The starting design was an antibody Fv against a helix-turn-helix transcriptional regulator from Hyphomicrobiales.

Target: MGKFETSRGPEEITDLSLRERECLLWVARGKSSWDIGVILGISENTVNFHMKNVMRKLNVSSRTVAAMKAVESRIIEL

Starting design: VH: QVQLVQSGAEVKKPGASVKVSCKAFGYTFTNIDIHWVRQAPGQGLEWVGWISPYSGRANYAQKFQGRVTMTRDTSISTAYMELSRLRSDDTAVYYCARFGDYYSAFAIWGQGTMVTVSS VL: DIQMTQSPSSVSASVGDRVTIACRASESIDKDLNWYQQRPGKAPQLLIYAASSLQSGVPSRFSGSGSGTDFTLTINSLQPEDFATYYCQQDDGTRWTFGGGTKLEIK

Folding the sequences together gives this model.
């Protein structure tokens, strides 16, 4: 038994930046880094940078898992 | 050690062009964008644009569209910013900068290049 | 576009003083706000990212707070090397809007 605990584990889960959320949302919609860069007006390097930080903050090793975890946790909505 | 090293000061006449270089050390040059920011004497910071060293794609602030060109040479890990049709209010220190390892904030700056436009 | 307004434009203070500098965004930017220090004749240096996170190597007397539209940089015990100009900056992957700066001068 227990109640939901606030996330007290890795400090990295606490907050995604606005751009990290946008990039993650488009990843969840199946877009490549190049495509996301075109959509958001940033380079593919910047998209990759944001996604690396998202994966680190969510403690996952792939974009697919990051997107799934974020949808399950209501961090993003499709 | 990660650093950005810029070319030396330039003195130009109105109507000329200037090309400032920014050489990267200590990291994989193609993996992180180079941004350019300028500062006129006694004034604040003004973003000019970015270039992806991987693709060569660049994006410029509206104010500079049509006068600025950003390029790079990956063989020498160097980015360039060229500003044409110079006028006296282009007198400024021009900085290159890049993100730090973990956040989209300008953690690494070049030392700056003074460009003076005078008759 | 998001506009960043800093206040005051300058402040005079003495070594040991506590100084606060405000930055306001024209619309909510959550915690996507960075602070930079610029000493005369030098390139800017990152102090704080994500509103309150101290960059590596920055003394603990610097702190940042705020979210949404209102942000504050605080220097708790002013040191001689802290006399510089301070800029806030909105951390938007497509727009990098700086505040107008706050010059911190010795009294």
């Amino acid at each position: 038994m227990g109640k939901f605990e606030t996330s007290r584990g890795p400090e990295e889960i606490t907050d995604l930046s606005l751009r990290e959320r946008e990039c993650l949302l488009w990843v969840a919609r199946g877009k490549s880094s190049w495509d996301i860069g075109v959509i958001l007006g940033i380079s593919e390097n910047t998209v990759n940078f944001h996604m690396k930080n998202v994966m680190r903050k969510l403690n996952v090793s792939s974009r697919t898992v990051a997107a799934m975890k974020a949808v399950e946790s209501r961090i993003i909505e499709l | 050690q990660v650093q950005l090293v810029q070319s030396g000061a330039e003195v130009k006449k109105p109507g000329a062009s200037v090309k400032v270089s920014c050489k990267a050390f200590g990291y994989t040059f193609t993996n992180i964008d180079i941004h350019w920011v300028r500062q006129a004497p006694g004034q604040g910071l003004e973003w000019v644009g970015w270039i992806s060293p991987y693709s060569g794609r660049a994006n410029y602030a509206q104010k500079f569209q049509g006068r600025v060109t950003m390029t790079r040479d990956t063989s020498i890990s160097t980015a360039y910013m060229e500003l044409s049709r110079l006028r006296s209010d282009d007198t400024a220190v021009y900085y290159c900068a890049r993100f730090g390892d973990y956040y989209s904030a300008f953690a690494i700056w070049g030392q700056g290049t003074m460009v003076t436009v005078s008759s | 576009d998001i506009q960043m307004t800093q206040s005051p434009s300058s402040v005079s203070a003495s070594v040991g003083d506590r100084v606060t500098i405000a930055c306001r965004a024209s619309e909510s930017i959550d915690k996507d706000l960075n602070w930079y220090q610029q000493r005369p004749g030098k390139a800017p240096q990152l102090l704080i990212y994500a509103a309150s996170s101290l960059q590596s190597g920055v003394p603990s007397r610097f702190s940042g707070s705020g979210s949404g539209t209102d942000f504050t940089l605080t220097i708790n015990s002013l040191q001689p090397e802290d006399f510089a100009t301070y800029y806030c900056q909105q951390d938007d992957g497509t727009r990098w809007t700086f505040g107008g700066g706050t010059k911190l001068e010795i009294k």

All structures and binding outcomes here were predictions, and none was checked by experiment. Numbering is sequential along each chain, and binder residues are marked heavy or light.

The heavy chain gathered around target S43 to T46. Heavy D33 hydrogen-bonded to target S43, N45 and T46, while heavy T30, S52 and S55 added bonds to target E44 or N45. Heavy W50 lay against target I42 and S43, and heavy R57 reached the nearby target backbone. Light D30 rested on target L18, and light T94 met target R19 and G41.

## Trial 1: heavy D101W

Heavy D101, in CDR-H3, grazed target F49 and K52. Introducing tryptophan was predicted to impair binding severely. No reliable pose emerged, perhaps because the large ring did not fit.

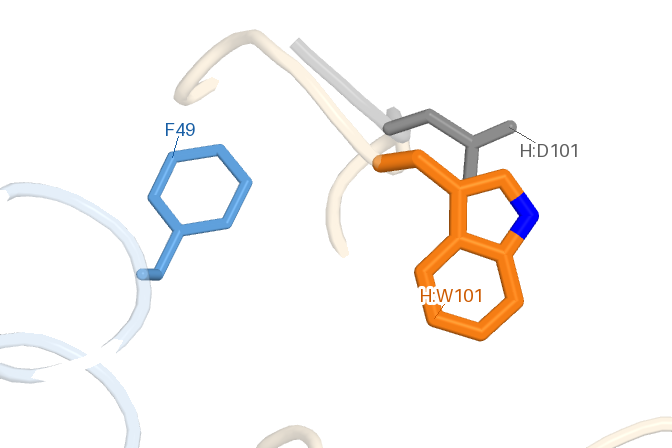
Heavy D101W beside target F49, with the old side chain gray, the new one orange and the target blue. Here and below, any dashes link polar atoms that lie close in one sampled model; the text counts only contacts that most of the models share.

## Trial 2: heavy D33I + heavy Y103T

Heavy D33, in CDR-H1, bonded to target S43, N45 and T46, while heavy Y103 brushed target F49. Under these substitutions, predicted binding was far worse, and the Fv could not be placed confidently. Isoleucine cannot make aspartate's side-chain hydrogen bonds, a plausible cause that this pair did not isolate.

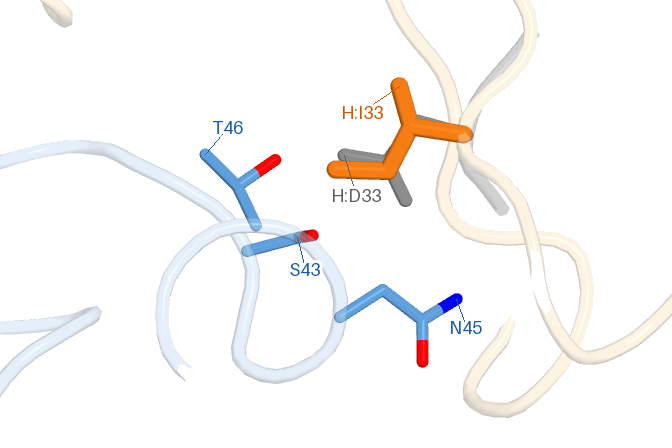
Heavy D33I, overlaid on the earlier pose, with target S43, N45 and T46.

## Trial 3: heavy R57V + light D32F

Heavy R57, in CDR-H2, bonded to the backbone of target G37 and I42; light D32 skimmed target S17, L18 and R19. The change badly hurt predicted binding and left the pose uncertain. Losing arginine's reach may have mattered, as may crowding by phenylalanine.

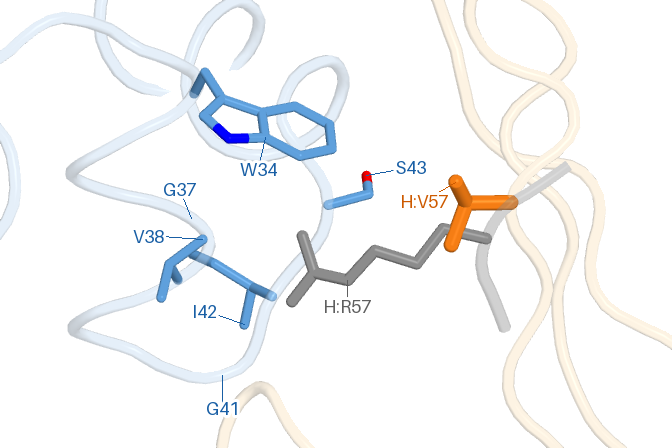
Heavy R57V with target W34, G37, V38 and G41 to S43.

## Trial 4: heavy N31E + light D92F

Heavy N31 had only slight contact with target N45, as did light D92, in CDR-L3, with target R19. After these substitutions, the binder showed a predicted affinity gain over the start and became the incumbent.

Light F92 packed against target L18 and R19 and made a backbone hydrogen bond to the latter, while heavy E31 stayed peripheral. Heavy R57 also gained packing on target W34, and light D30 a bond to the target L18 backbone. Covering nonpolar surface with a ring probably helped, though neither substitution was tested alone.

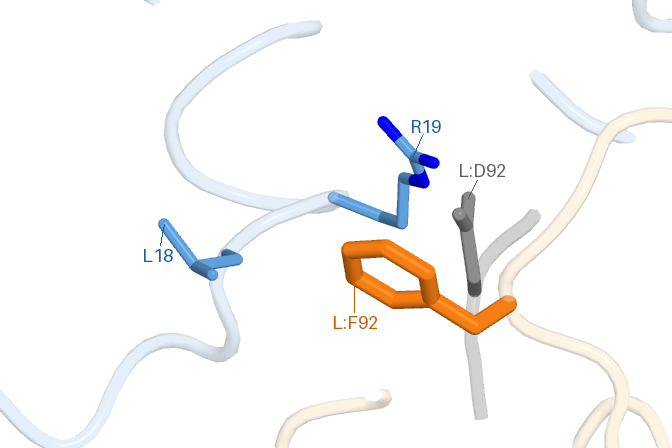
Light D92F with target L18 and R19.

## Trial 5: heavy S52I

Heavy S52, in CDR-H2, hydrogen-bonded to target E44 and N45. Placed in the incumbent, isoleucine greatly impaired modelled binding. No dependable pose remained, suggesting that this spot needed a small polar side chain.

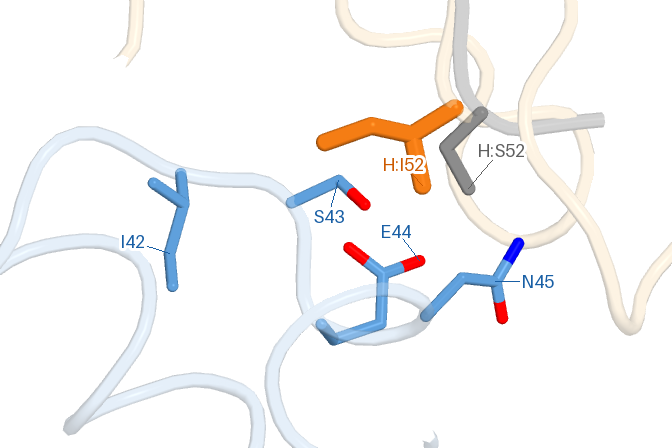
Heavy S52I, overlaid on the earlier pose, with target I42 to N45.

## Trial 6: heavy Y54Q + heavy Y103V

Heavy Y54, in CDR-H2, lay against target E44, and heavy Y103 hardly reached target F49. Under this pair, predicted binding was better, and both were carried forward.

Heavy Q54 hydrogen-bonded to target N45, heavy V103 remained marginal, and heavy Y102 lost a backbone bond to target N53. The new amide may have suited the polar patch, but its contribution was not separated from valine's.

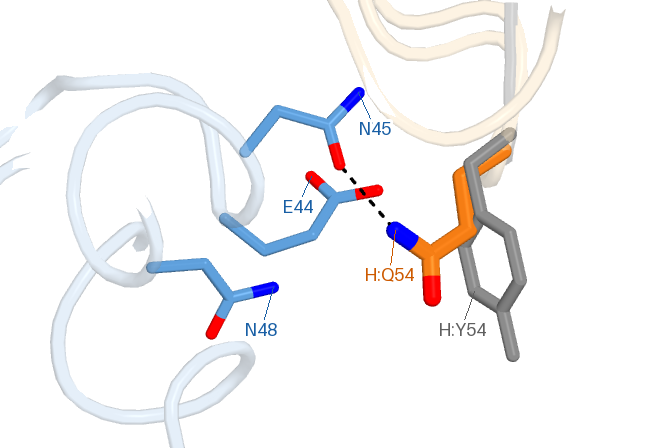
Heavy Y54Q with target E44, N45 and N48.

## Trial 7: heavy D33L

Heavy D33 still bonded to target S43, N45 and T46. The change to leucine sharply hurt predicted binding and yielded no credible pose. Leucine is similarly shaped but nonpolar, so the lost carboxylate was the likely cause.

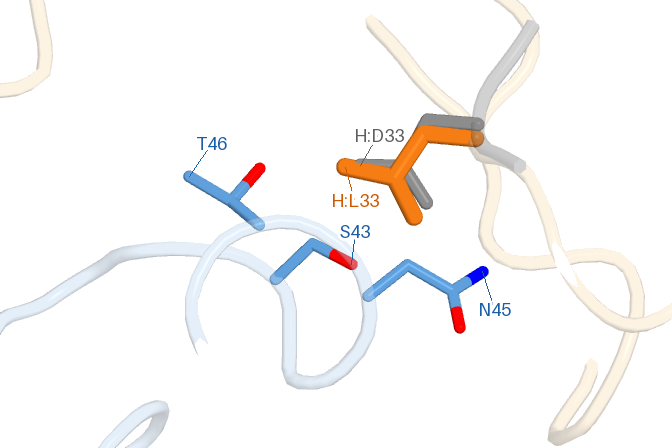
Heavy D33L, overlaid on the earlier pose, with target S43, N45 and T46.

## Trial 8: heavy Y102I

Heavy Y102, in CDR-H3, rested on target K52 and R56. After the substitution, predicted affinity was about level with the incumbent, which stayed. Isoleucine only grazed target F49, and heavy D101 lost its backbone bond to target K52. The lost contacts apparently contributed little.

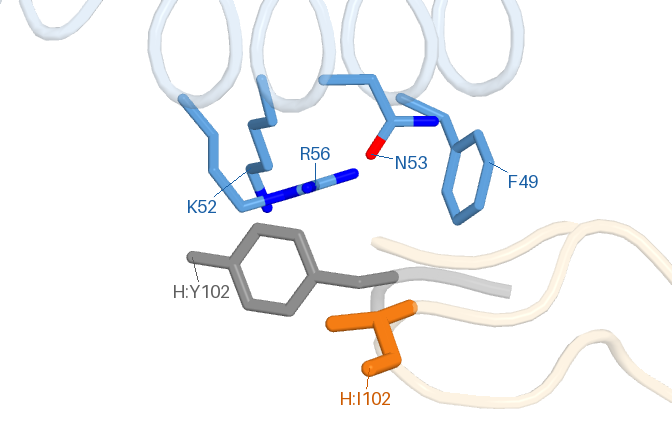
Heavy Y102I with target F49, K52, N53 and R56.

## Trial 9: heavy S104R + light F92W

Heavy S104 sat against target F49, and light F92 against target L18 and R19. Introduced together, the substitutions had little effect on predicted binding and were not kept. Heavy R104 extended its packing to target H50, while light W92 reproduced phenylalanine's contacts. Both sites seemed to have room to spare.

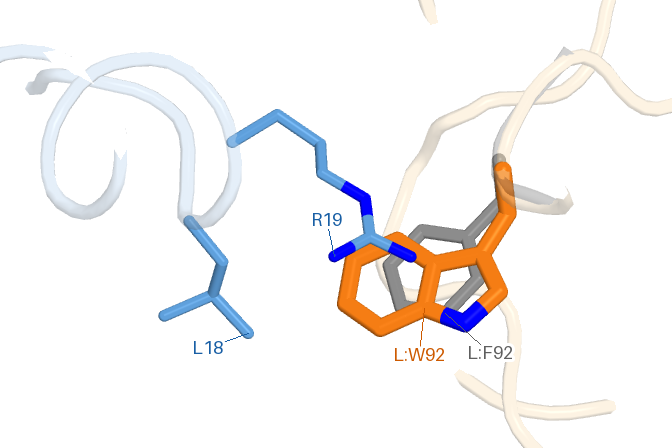
Light F92W with target L18 and R19.

## Trial 10: heavy R57Y + light F92I

Heavy R57 packed against target W34, bonded to the target I42 backbone and formed a salt bridge with target E44. Light F92 covered target L18 and R19. Under these substitutions, computed binding was far worse.

Heavy Y57 kept only the packing, and light I92 only its backbone bond to target R19. Heavy S55, heavy D101 and light D30 also lost hydrogen bonds. Losing the charge, the light-chain ring or both could explain the decline.

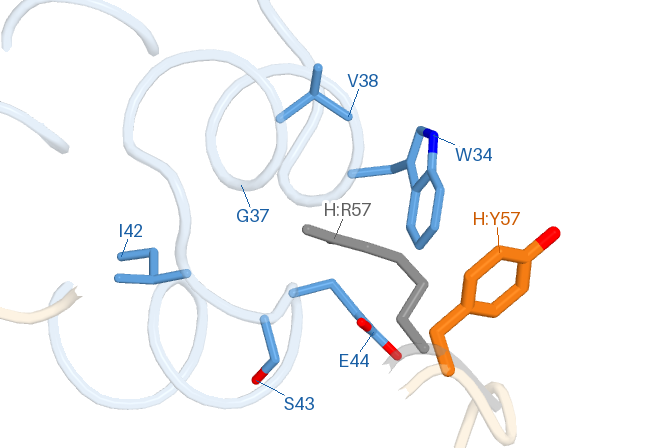
Heavy R57Y with target W34, G37, V38 and I42 to E44.

## Trial 11: heavy E31D + heavy D33Y

Heavy E31 skimmed target N45, while heavy D33 bonded to target S43, N45 and T46. The change hurt predicted binding severely, leaving no trustworthy pose. A bulky ring in that polar cluster was the likelier culprit, though untested alone.

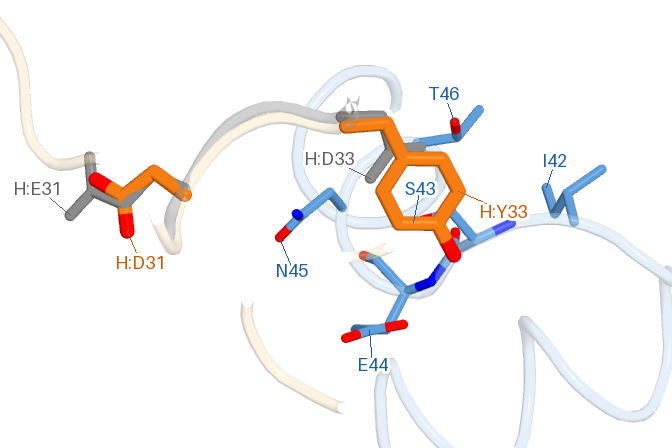
Heavy E31D + heavy D33Y, overlaid on the earlier pose, with target I42 to T46.

## Trial 12: heavy I32P

Heavy I32, in CDR-H1, scarcely met target N45. After the substitution, the binder showed a large predicted affinity loss and no settled pose. So slight a contact did not explain this; proline may have distorted the loop carrying heavy D33.

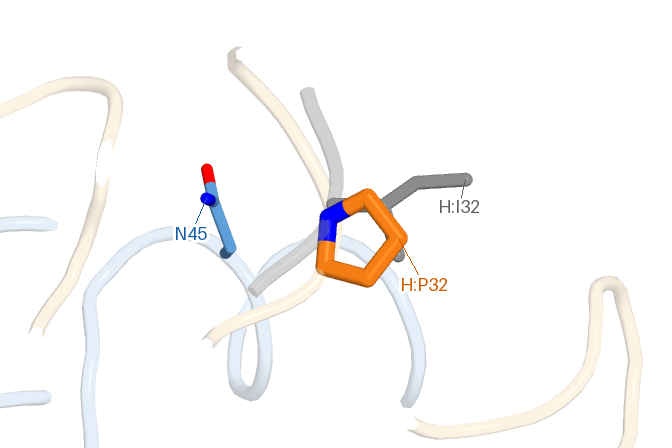
Heavy I32P with target N45.

## Trial 13: heavy T30S + heavy D33N

Heavy T30 made a backbone bond to target N45, and heavy D33 held target S43, N45 and T46. Introducing these conservative substitutions greatly impaired predicted binding, with no reliable placement. Serine could in principle keep a backbone bond, so suspicion fell on aspartate's lost charge.

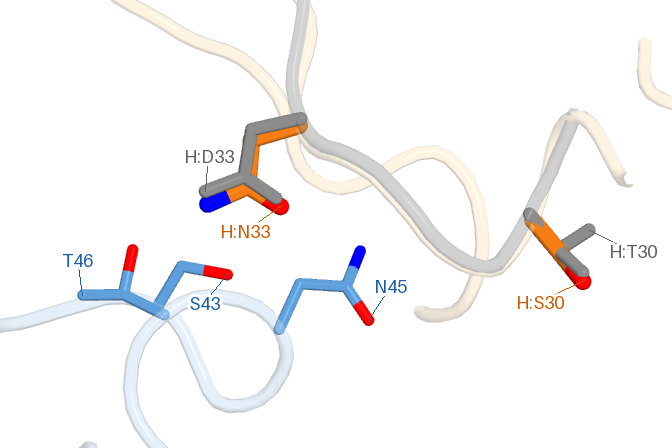
Heavy T30S + heavy D33N, overlaid on the earlier pose, with target S43, N45 and T46.

## Trial 14: heavy Y102S

Heavy Y102 lay against target K52 and R56. With serine there, modelled binding was essentially unaffected, and the incumbent stayed. As with isoleucine, only a glancing contact with target F49 remained, and heavy D101 lost its bond to target K52. The ring again appeared dispensable.

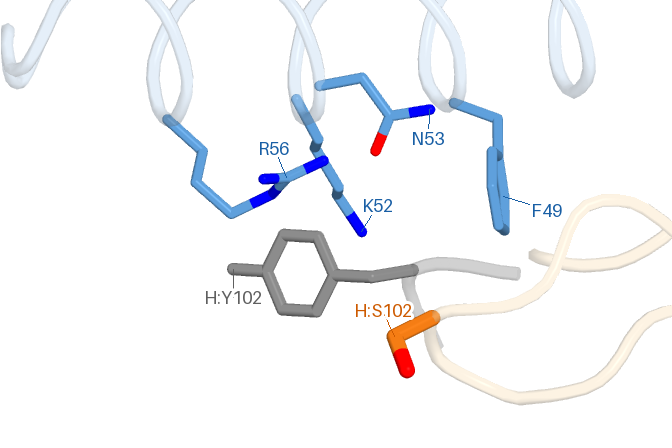
Heavy Y102S with target F49, K52, N53 and R56.

## Trial 15: heavy W50S + heavy G100I

Heavy W50 covered target I42 and S43, and heavy G100 brushed target F49. The change badly hurt predicted binding, and no convincing pose formed. Serine may have left a gap, or isoleucine may have strained CDR-H3.

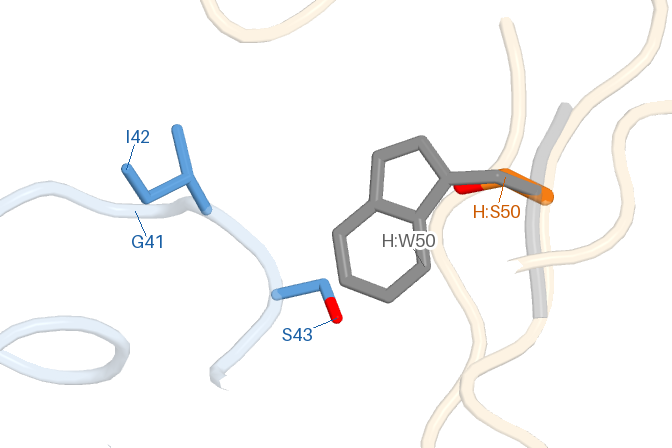
Heavy W50S, overlaid on the earlier pose, with target G41, I42 and S43.

## Trial 16: heavy F99N + light D30N

Heavy F99 packed against target F49; light D30 rested on target L18 and bonded to its backbone. After these substitutions, predicted affinity fell far below the incumbent's, and the pose was unresolved. Lost aromatic packing or a weaker hydrogen-bond acceptor could have been responsible.

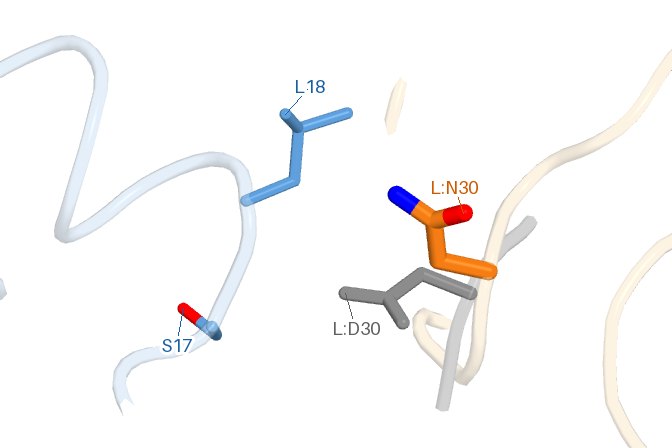
Light D30N with target S17 and L18.

## Trial 17: heavy F99W

Heavy F99, in CDR-H3, lay against target F49. Introduced alone, tryptophan improved predicted binding and was kept. It retained that contact and added packing on target N45 and T46, so the larger ring probably filled space beside the polar cluster.

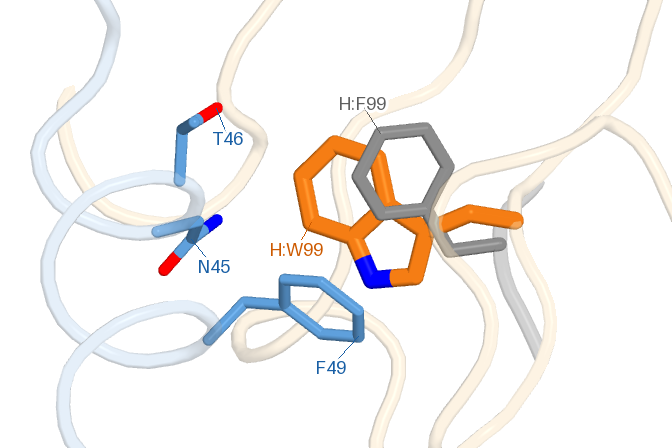
Heavy F99W with target N45, T46 and F49.

## Trial 18: heavy D33A

In the new incumbent, heavy D33 bonded to target S43 and N45. With alanine there, predicted binding was far worse and the pose uncertain. Alanine was unlikely to clash, which pointed to the missing hydrogen bonds and charge.

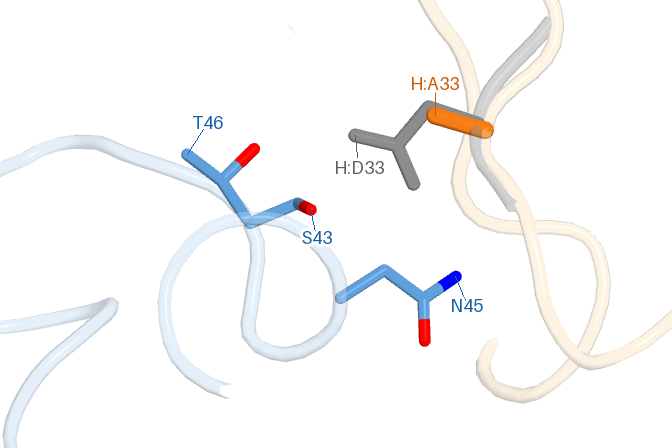
Heavy D33A, overlaid on the earlier pose, with target S43, N45 and T46.

## The resulting design

The best design came from trial 17 and carried heavy N31E + Y54Q + F99W + Y103V with light D92F. It had a confidently modelled interface and was predicted to bind far better than the start.

Final design: VH: QVQLVQSGAEVKKPGASVKVSCKAFGYTFTEIDIHWVRQAPGQGLEWVGWISPQSGRANYAQKFQGRVTMTRDTSISTAYMELSRLRSDDTAVYYCARWGDYVSAFAIWGQGTMVTVSS VL: DIQMTQSPSSVSASVGDRVTIACRASESIDKDLNWYQQRPGKAPQLLIYAASSLQSGVPSRFSGSGSGTDFTLTINSLQPEDFATYYCQQDFGTRWTFGGGTKLEIK

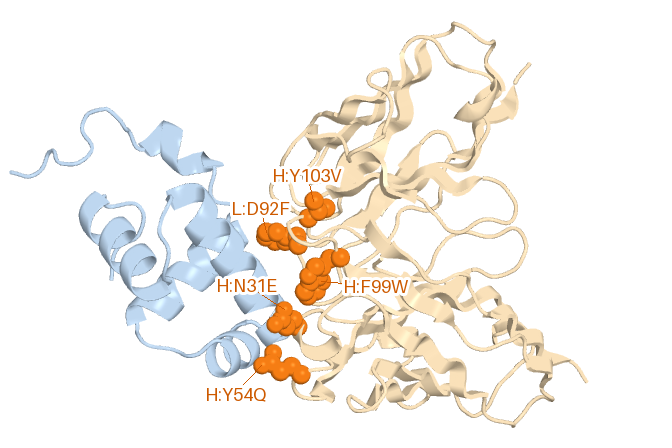
The final complex, with the target pale blue, the binder pale orange and side chains that differ from the start as orange spheres.

## What the predictions favored

The predictions favored a polar core around target S43 to T46: aspartate at heavy 33 and a small hydroxyl at heavy 52, supported by heavy T30, Q54 and S55. Arginine at heavy 57 suited target W34, E44 and the I42 backbone, as light D30 suited the target L18 backbone.

Around that core they favored aromatics: heavy W50 on target I42 and S43, heavy W99 across target N45, T46 and F49, and phenylalanine or tryptophan at light 92 on target L18 and R19. Of these, only heavy W99 was shown to help on its own. Heavy 102 tolerated smaller residues, and heavy 104 a larger one.

The predictions argued against replacing heavy D33, putting a branched hydrophobe at heavy 52, or introducing proline at heavy 32 or tryptophan at heavy 101, despite the slight contacts at those last two sites. Removing heavy W50, heavy R57, light D30 or the rings at heavy 99 and light 92 also looked harmful, on the weaker evidence of paired substitutions.